Q: The starting design is a 64-residue minibinder against an FMN-binding protein from Bacteroidota.

Target: MKIRAMSKGNRKGYCVAIFLGLFMASFTMPQQSSKLQEKIDNAIVTTYGVEDFSLEPIIIPEEMNQATKAEFSGEHFYEIVNSNGVLGYAYVGTAASMKKEFEYILMFNTDLSIKKSKVLIYRENYGRQIGSQRWLKQFIGLTPNDELTYGKNIDAIAGATISASSMTRATDEILQSIKTLKEQNIIPLK

Starting binder: DEELRRRFQRAMRRIRRMPKSERSRAKVRHTRAALRETRRNGGDPAEFARFADEQEELFADDMN

Predicted complex (target, then binder):
């Protein structure tokens, strides 16, 4: 009963819907999706230098998704296209910060090298510096054949160990998964 | 050009004063318009996109 009362208010419904989204797992609030989509749009516009594009989900069979370390079912991995053809690819995901989660985007060239990484939504003060390109730029140019280890081939960043290691692990698992999918001819070869 | 960059910077400063919920849409709108103007003027959209991206580095609160 209390959950239903919390979902009645439209303004508080947005805040309550964050809880309900966690509680119901599959429910996506339109306002939260709209904000995330706007941040995705800006990331792609500024990274690829394009006015217009569409995201075409790359849907893989569940059997193949079970073989990947990162999640590839549903709305995570996309082909980026416009009137000129394929611009590249994007992966949109979540990773853990100290007490919460953050959303990020990995954007790829058509050869599946990383073109740019961005943090889209970050929900606490601790570790926010991982959103800086000073740290994120070290992912640029990495490929599915690379393996990443925080504090070894990815430089540490002061005061952000949990978030930075989470971002590094997420990136590594995505690159490993893309390698698997490419080897199985599930995604377009360059 | 230099004038387009200054207009874009002023727009970004105005956007920082907007309610947080409106900023992302406004940024996308202004960035798209500036890229369109760059292309019409014979400029390089990729170069302007890099400039626009650098302006975002100045706003830590944009990740909220």
């Amino acid at each position: 009963m209390k959950i239903r009362a919390m979902s009645k208010g439209n303004r508080k419904g947005y805040c309550v819907a964050i809880f309900l989204g966690l509680f119901m797992a599959s429910f996506t609030m339109p306002q939260q999706s709209s904000k995330l989509q706007e941040k995705i749009d800006n990331a792609i516009v500024t990274t690829y230098g394009v006015e217009d594009f569409s995201l075409e989900p790359i849907i893989i069979p569940e059997e193949m998704n079970q073989a990947t370390k990162a999640e590839f079912s549903g709305e995570h991995f996309y082909e980026i296209v416009n009137s000129n053809g394929v611009l590249g690819y994007a992966y949109v995901g979540t990773a853990a910060s100290m007490k919460k989660e953050f959303e990020y985007i990995l954007m790829f060239n058509t050869d599946l090298s990383i073109k740019k990484s961005k943090v889209l939504i970050y929900r606490e003060n601790y570790g926010r510096q991982i959103g800086s390109q000073r740290w994120l730029k070290q992912f640029i140019g990495l490929t599915p054949n690379d393996e990443l280890t925080y504090g070894k081939n990815i430089d540490a960043i002061a005061g952000a160990t949990i978030s930075a290691s989470s971002m590094t692990r997420a990136t590594d698992e995505i690159l490993q998964s893309i390698k698997t999918l490419k080897e199985q001819n599930i995604i377009p070869l360059k | 050009d230099e004038e387009l960059r200054r207009r874009f910077q002023r727009a970004m400063r105005r956007i920082r004063r907007m309610p947080k919920s409106e900023r992302s849409r406004a940024k996308v709108r202004h960035t798209r318009a500036a890229l369109r103007e760059t292309r019409r003027n014979g400029g390089d959209p990729a170069e302007f996109a890099r400039f626009a991206d650098e302006q975002e580095e100045l706003f830590a609160d944009d990740m909220n």

How does it sit on the target?

A: All structures and binding effects here are computed estimates that experiments would have to confirm. On the binder's helix 2, V28, T31 and L35 cover target D41, N42, V45, G49 and V50. Binder R25 pairs with target E38, while R32, R36 and R39 gather around target E51. From helix 3, A49 and D53 rest on target T46, and D53 and E56 form salt bridges to target lysines. The binder's tail lays M63 against target V119, R128 and G131.

Q: Binder A46, on helix 3, has no steady contact with the target. Evaluate A46E: better binder, worse binder, or equivalent?

A: About equivalent, by prediction. The glutamate only grazes target Y48 and G49, probably too lightly to matter. The starting design remains the running best.

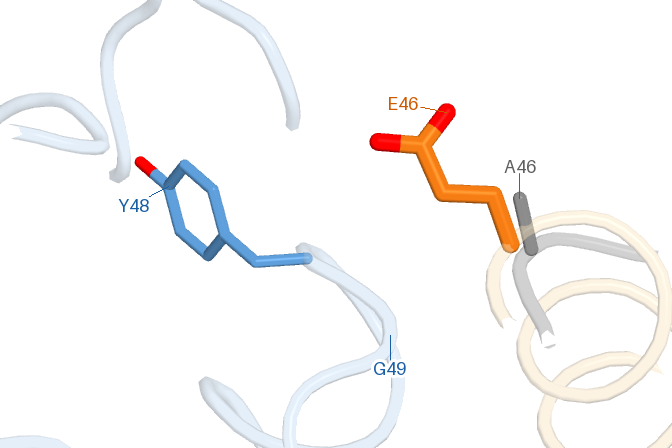
A46E beside target Y48 and G49, with the old side chain gray, the new one orange and target residues blue. Throughout, dashed lines are the polar contacts of just the one model drawn; the description keeps to bonds found in a majority of the models.

Q: On helix 3, D53 rests on target T46 and forms salt bridges with target K116 and K118. Could D53S weaken the interaction?

A: Yes, it is predicted to weaken it, so D53 stays. The mutant has no reliable placement on the target. Serine is short and uncharged, and presumably cannot replace a carboxylate beside those lysines.

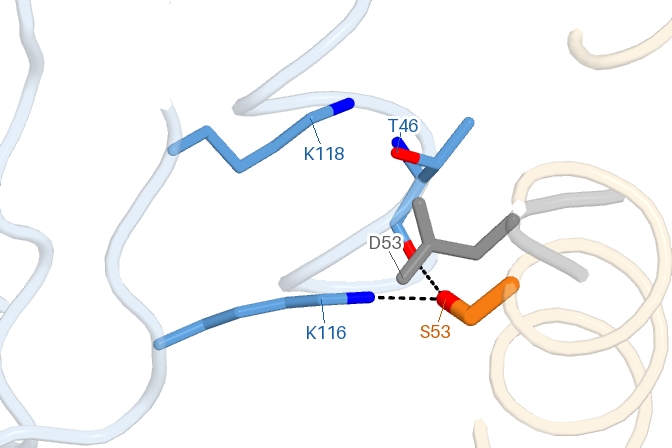
D53S with target T46, K116 and K118.

Q: On helix 2, V28 touches target D41 and N42, and R32 touches target V45 and E51. In the tail, D62's backbone bonds to target K39, while M63 meets target V119, Y122, R128 and G131. Would you expect V28Y+R32Y+D62K+M63E to loosen the binder's hold?

A: Yes, the predicted hold loosens greatly, and the set is dropped. No dependable bound arrangement emerges. Losing the arginine or putting a charge in place of the nonpolar methionine could be costly, but this mutant cannot separate the swaps.

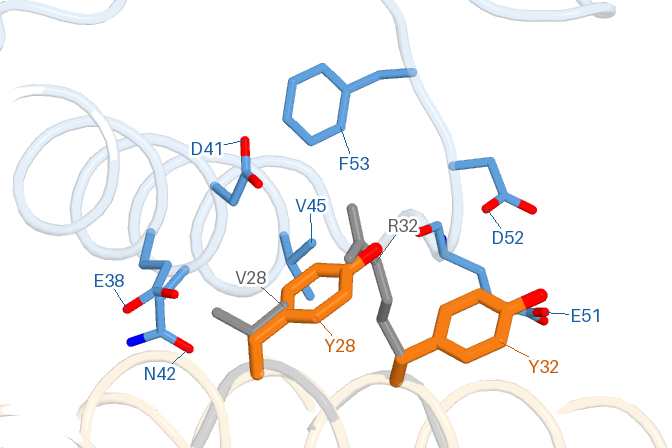
V28Y and R32Y, laid onto the earlier design's pose, near target D41, N42, V45 and E51.

Q: Binder A49, on helix 3, sits against target T46. Is A49T a neutral change as far as binding goes?

A: No, it is predicted to be detrimental and is not kept. Its pose is too uncertain to read contacts from, but a branched threonine may crowd a spot where the helix runs close to the target.

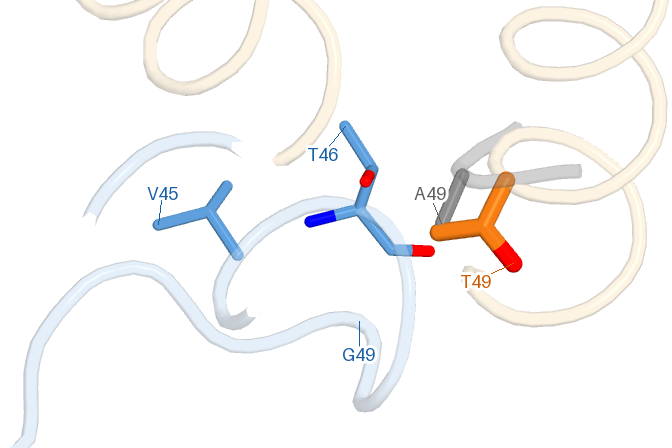
A49T with target V45, T46 and G49.

Q: Binder R32 lies across target V45 and E51 and hydrogen-bonds to that glutamate's backbone. Would R32L disrupt binding?

A: Yes, modelled binding is severely disrupted, so R32 stays. The mutant finds no convincing pose. Leucine keeps some nonpolar surface but has neither arginine's reach nor its charged, hydrogen-bonding tip, which suggests that packing alone is insufficient here.

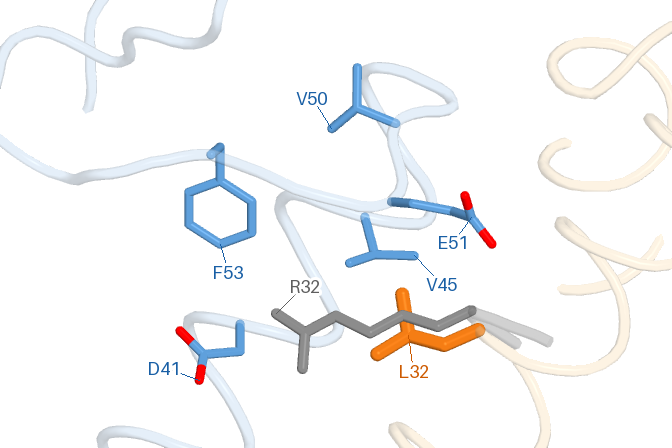
R32L with target V45, V50 and E51.

Q: Binder P45, early in helix 3, only brushes target G49. Is P45M better, worse, or the same as the running best?

A: Better in the predictions, and it becomes the running best. Methionine lightly touches target G49 and E51, which hardly explains the gain. Replacing a rigid proline may let the start of the helix settle differently.

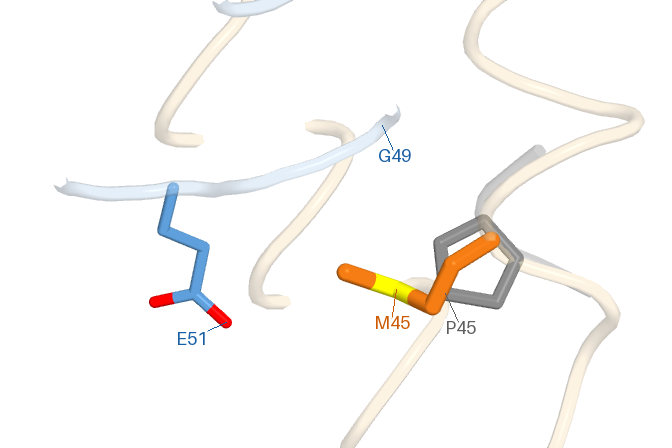
P45M with target G49 and E51.

Q: On helix 2, T31 leans on target V45. Evaluate T31A: better binder, worse binder, or equivalent?

A: A worse binder, as computed, so T31 stays. Alanine just skims target N42, V45 and T46. Binder L35 and R39 gain contacts along target G49 to E51, but A49 and D53 lose their packing against target T46. The smaller side chain may let the binder tilt away from that threonine.

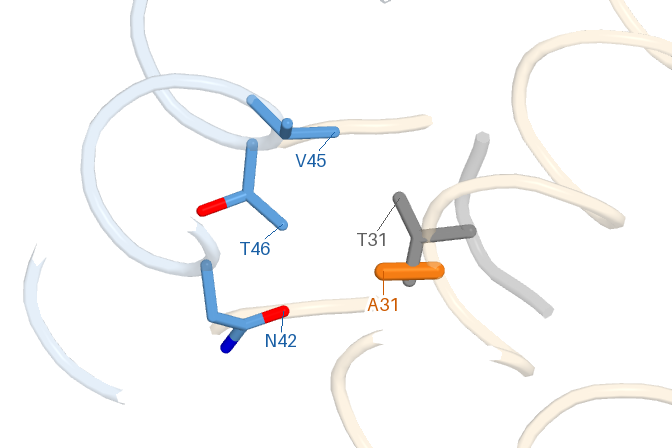
T31A with target N42, V45 and T46.

Q: In the running best, L35 on helix 2 lightly touches target V45, G49, V50 and E51. Could L35Y weaken the interaction?

A: Yes, the expected weakening is large, and leucine is retained. No trustworthy pose results. Light contact need not mean spare room, and a tyrosine ring is probably too bulky for this spot.

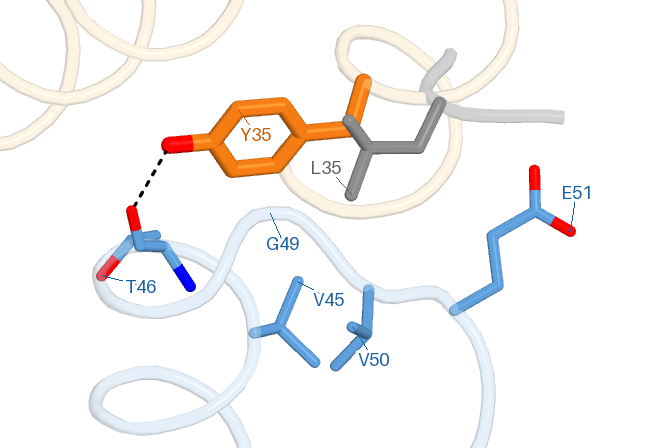
L35Y with target V45, G49, V50 and E51.

Q: Binder M12, on helix 1, has no steady target contact. T31 meets target V45, M45 grazes target G49 and E51, and D53 engages target T46, K116 and K118. Would you expect M12F+T31A+M45P+D53E to loosen the hold?

A: Yes, the modelled hold loosens sharply, and none of these carries forward. The binder's placement becomes uncertain. T31A is unfavorable alone and M45P undoes an earlier gain, so the effects of M12F and the longer acid at 53 cannot be judged.

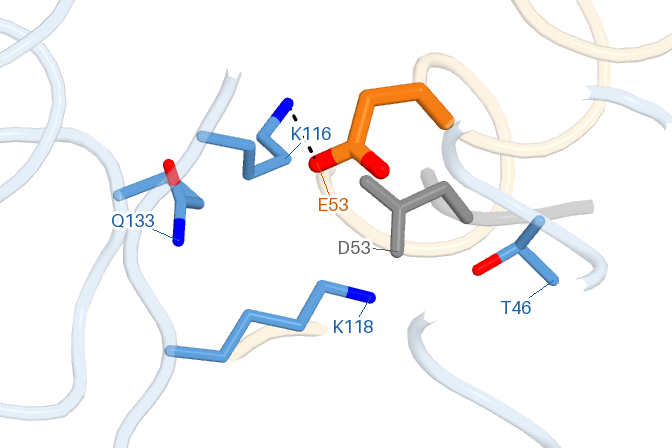
D53E with target T46, K116, K118 and Q133.

Q: Besides its contacts with target V45 and E51, binder R32 now has a salt bridge to target D52. Is R32E neutral for binding?

A: No, it is predicted to be highly detrimental and is discarded. There is no clear pose to inspect, but the swap would put a negative charge beside target E51 and D52, plausibly turning attraction into repulsion.

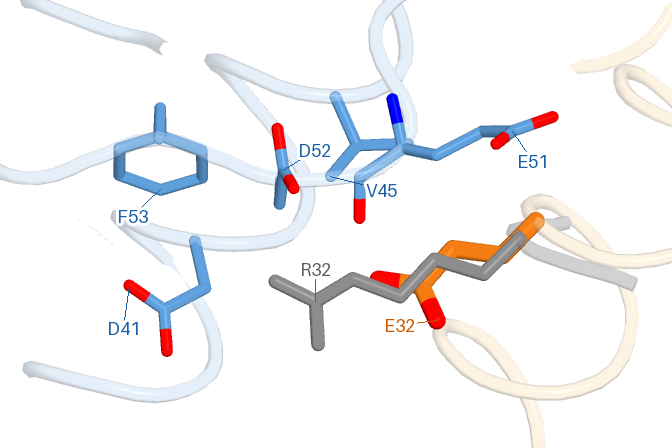
R32E with target V45, E51 and D52.

Q: In the tail, D62 hydrogen-bonds through its backbone to target K39. Would D62L disrupt binding?

A: Yes, predicted binding suffers, so the running best stands. Leucine finds no lasting partner. Binder L35 and R39 gain contacts, while A49 and D53 come off target T46 and E56 loses its bond to target N42. The cost may lie in this wider shift of helix 3.

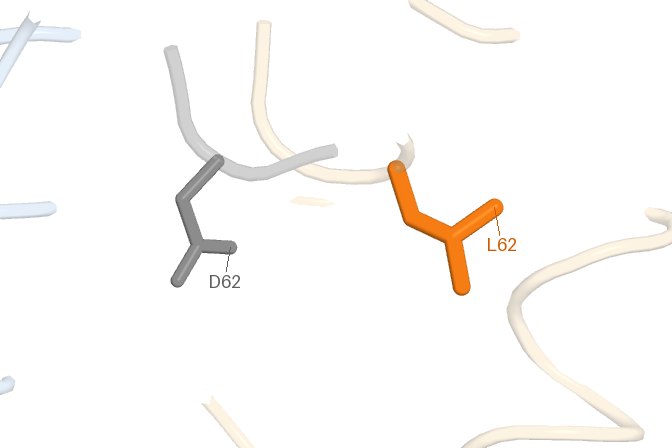
D62L, with the old binder laid onto the new pose and no target residue close enough to draw.

Q: On helix 3, E56 hydrogen-bonds to target N42 and forms a salt bridge with target K118. Is E56Q better, worse, or the same for binding?

A: Better, as modelled, and it joins P45M in the running best. Glutamine keeps the bond to target N42 without the salt bridge, and binder M63 loses contacts with target Y122 and G131. A neutral amide apparently suffices here, though the contacts do not explain the improvement.

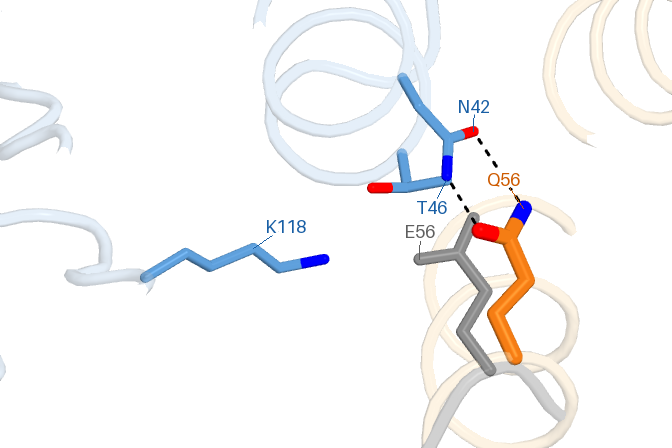
E56Q with target N42, T46 and K118.

Q: Back on helix 2, V28 nestles against target D41 and N42. Evaluate V28L: better binder, worse binder, or equivalent?

A: A far better binder by prediction, and the new running best. Leucine keeps both contacts and also reaches target E38. Binder S24 trades packing against that glutamate for a hydrogen bond, while T31 loses its packing on target V45. The longer side chain probably fills the space along the target helix more fully, and leucine also suits a helix better than valine does.

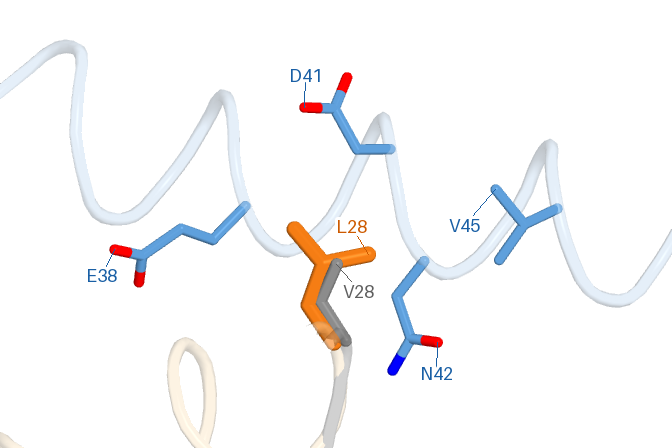
V28L with target E38, D41, N42 and V45.

Q: Binder K27, on helix 2, grazes target N42, A46 has no steady partner, and A49 rests on target T46. D62 now lies against target R128 in a salt bridge. Could K27I+A46E+A49G+D62P weaken the interaction?

A: Unlikely; it is predicted to strengthen it, and all four swaps enter the running best. E46 forms a salt bridge with target K115, I27 and G49 just brush target N42 and T46 respectively, and P62 has no stable contact. Binder M63 gains packing against target V119 and G131, while E57 leaves target Q133. The new bridge and tail packing may help, but no swap can take the credit, and A46E alone makes little difference in the starting design.

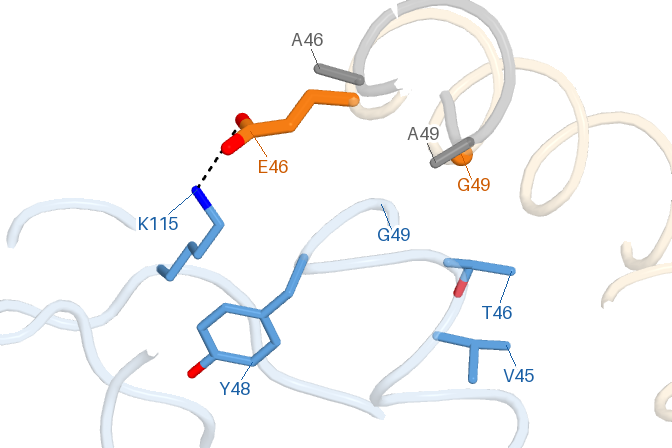
A49G and A46E with target T46, Y48, G49 and K115.

Q: Binder R32 bonds to the backbone of target E51, and R36, a turn along helix 2, forms a salt bridge with the same residue. E46 pairs with target K115, and binder G49 skims target T46. Would you expect R32Y+R36A+E46Q+G49S to loosen the hold?

A: Yes, the computed hold is much looser, so the set is left behind. Y32 lies against target V45 and E51, and A36 hardly reaches that glutamate. Q46 and S49 bond to the backbones of target Y48 and T46 respectively. Elsewhere, binder R39 and E57 gain contacts while M45 and M63 lose packing. The new contacts seemingly cannot repay the lost salt bridges and arginine hydrogen bond. That fits the other R32 mutants, although the cause is not isolated.

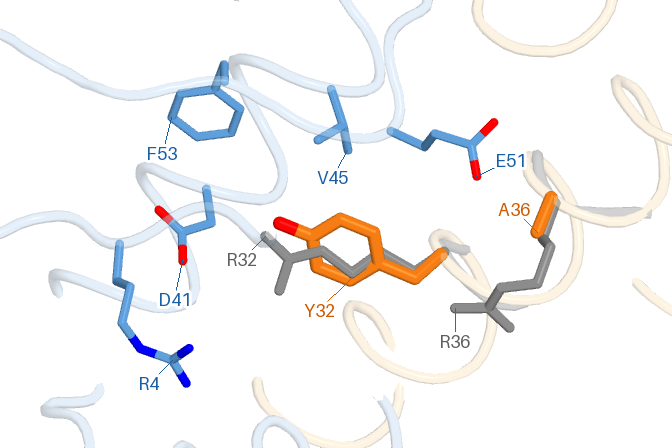
R32Y and R36A near target V45 and E51, with the old binder laid onto the new pose.

Q: The tail's D61 makes a salt bridge with target K39. Is D61G a neutral change for binding?

A: Yes, roughly neutral in the predictions, and the running best keeps D61. Glycine has no steady contact, but binder E57 gains a bond to the backbone of target Q133, and M63 settles against target R128. These may compensate, or the bridge may be worth little on a flexible tail.

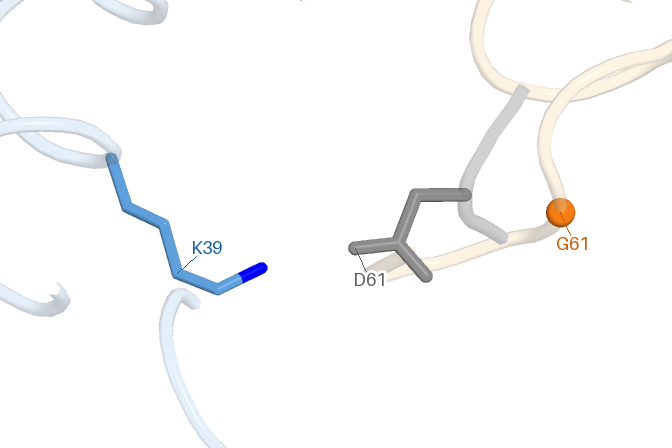
D61G with target K39.

Q: On helix 2, S21 grazes target Q31, and R25 lies against target E38, bonding to it through its own backbone. Binder M45 rests on target G49, and D61 pairs with target K39. Would S21T+R25H+M45Y+D61W disrupt binding?

A: Yes, predicted binding is badly disrupted, and the swaps are not kept. T21 has no lasting contact, but H25 keeps the contacts with target E38 and adds a hydrogen bond. Y45 still meets target G49, and W61 lies against target K39 without a salt bridge. Lost charges or added bulk may matter, but the contacts do not account for so large a drop.

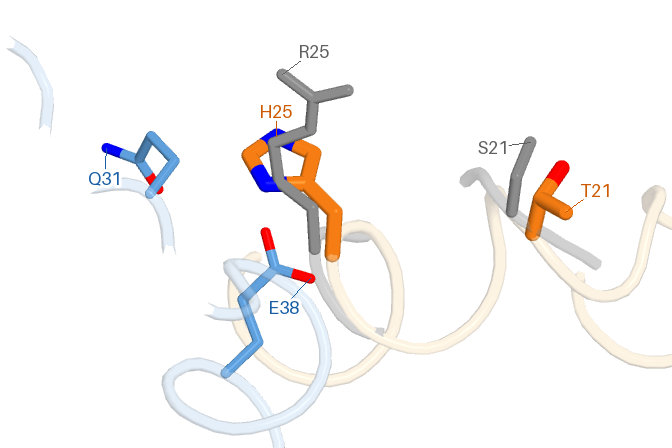
R25H and S21T with target Q31 and E38.

Q: Which design is best overall?

A: The one carrying K27I+V28L+P45M+A46E+A49G+E56Q+D62P. It is predicted to bind far better than the start, with a confidently modelled interface.

Final binder: DEELRRRFQRAMRRIRRMPKSERSRAILRHTRAALRETRRNGGDMEEFGRFADEQQELFADPMN

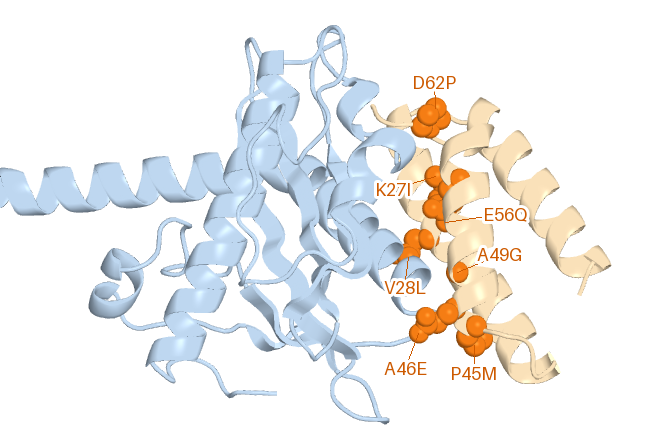
The whole final complex, with the target pale blue, the binder pale orange and side chains that differ from the start as orange spheres.

Q: What does this target want from a binder?

A: The predictions favor medium-sized nonpolar side chains along the target helix, flanked by complementary charges. On binder helix 2, that means leucine at 28 against target E38, D41 and N42, threonine over alanine at 31, and leucine at 35 by target V45 and G49. Arginines at 32, 36 and 39 face target E51, with the clearest evidence for R32.

On helix 3, they favor aspartate at 53 for target K116 and K118, glutamine at 56 for target N42, methionine over proline at 45, and a very small residue at 49. Binder E46 beside target K115 and M63 against target V119, Y122 and G131 look useful, though neither benefit is isolated.

The predictions argue against replacing R32, removing the charge at 53, or introducing tyrosine at 35, threonine at 49 or leucine at 62. Salt bridges need judging individually, since those from binder positions 56 and 61 appear dispensable while those from D53 look worth preserving.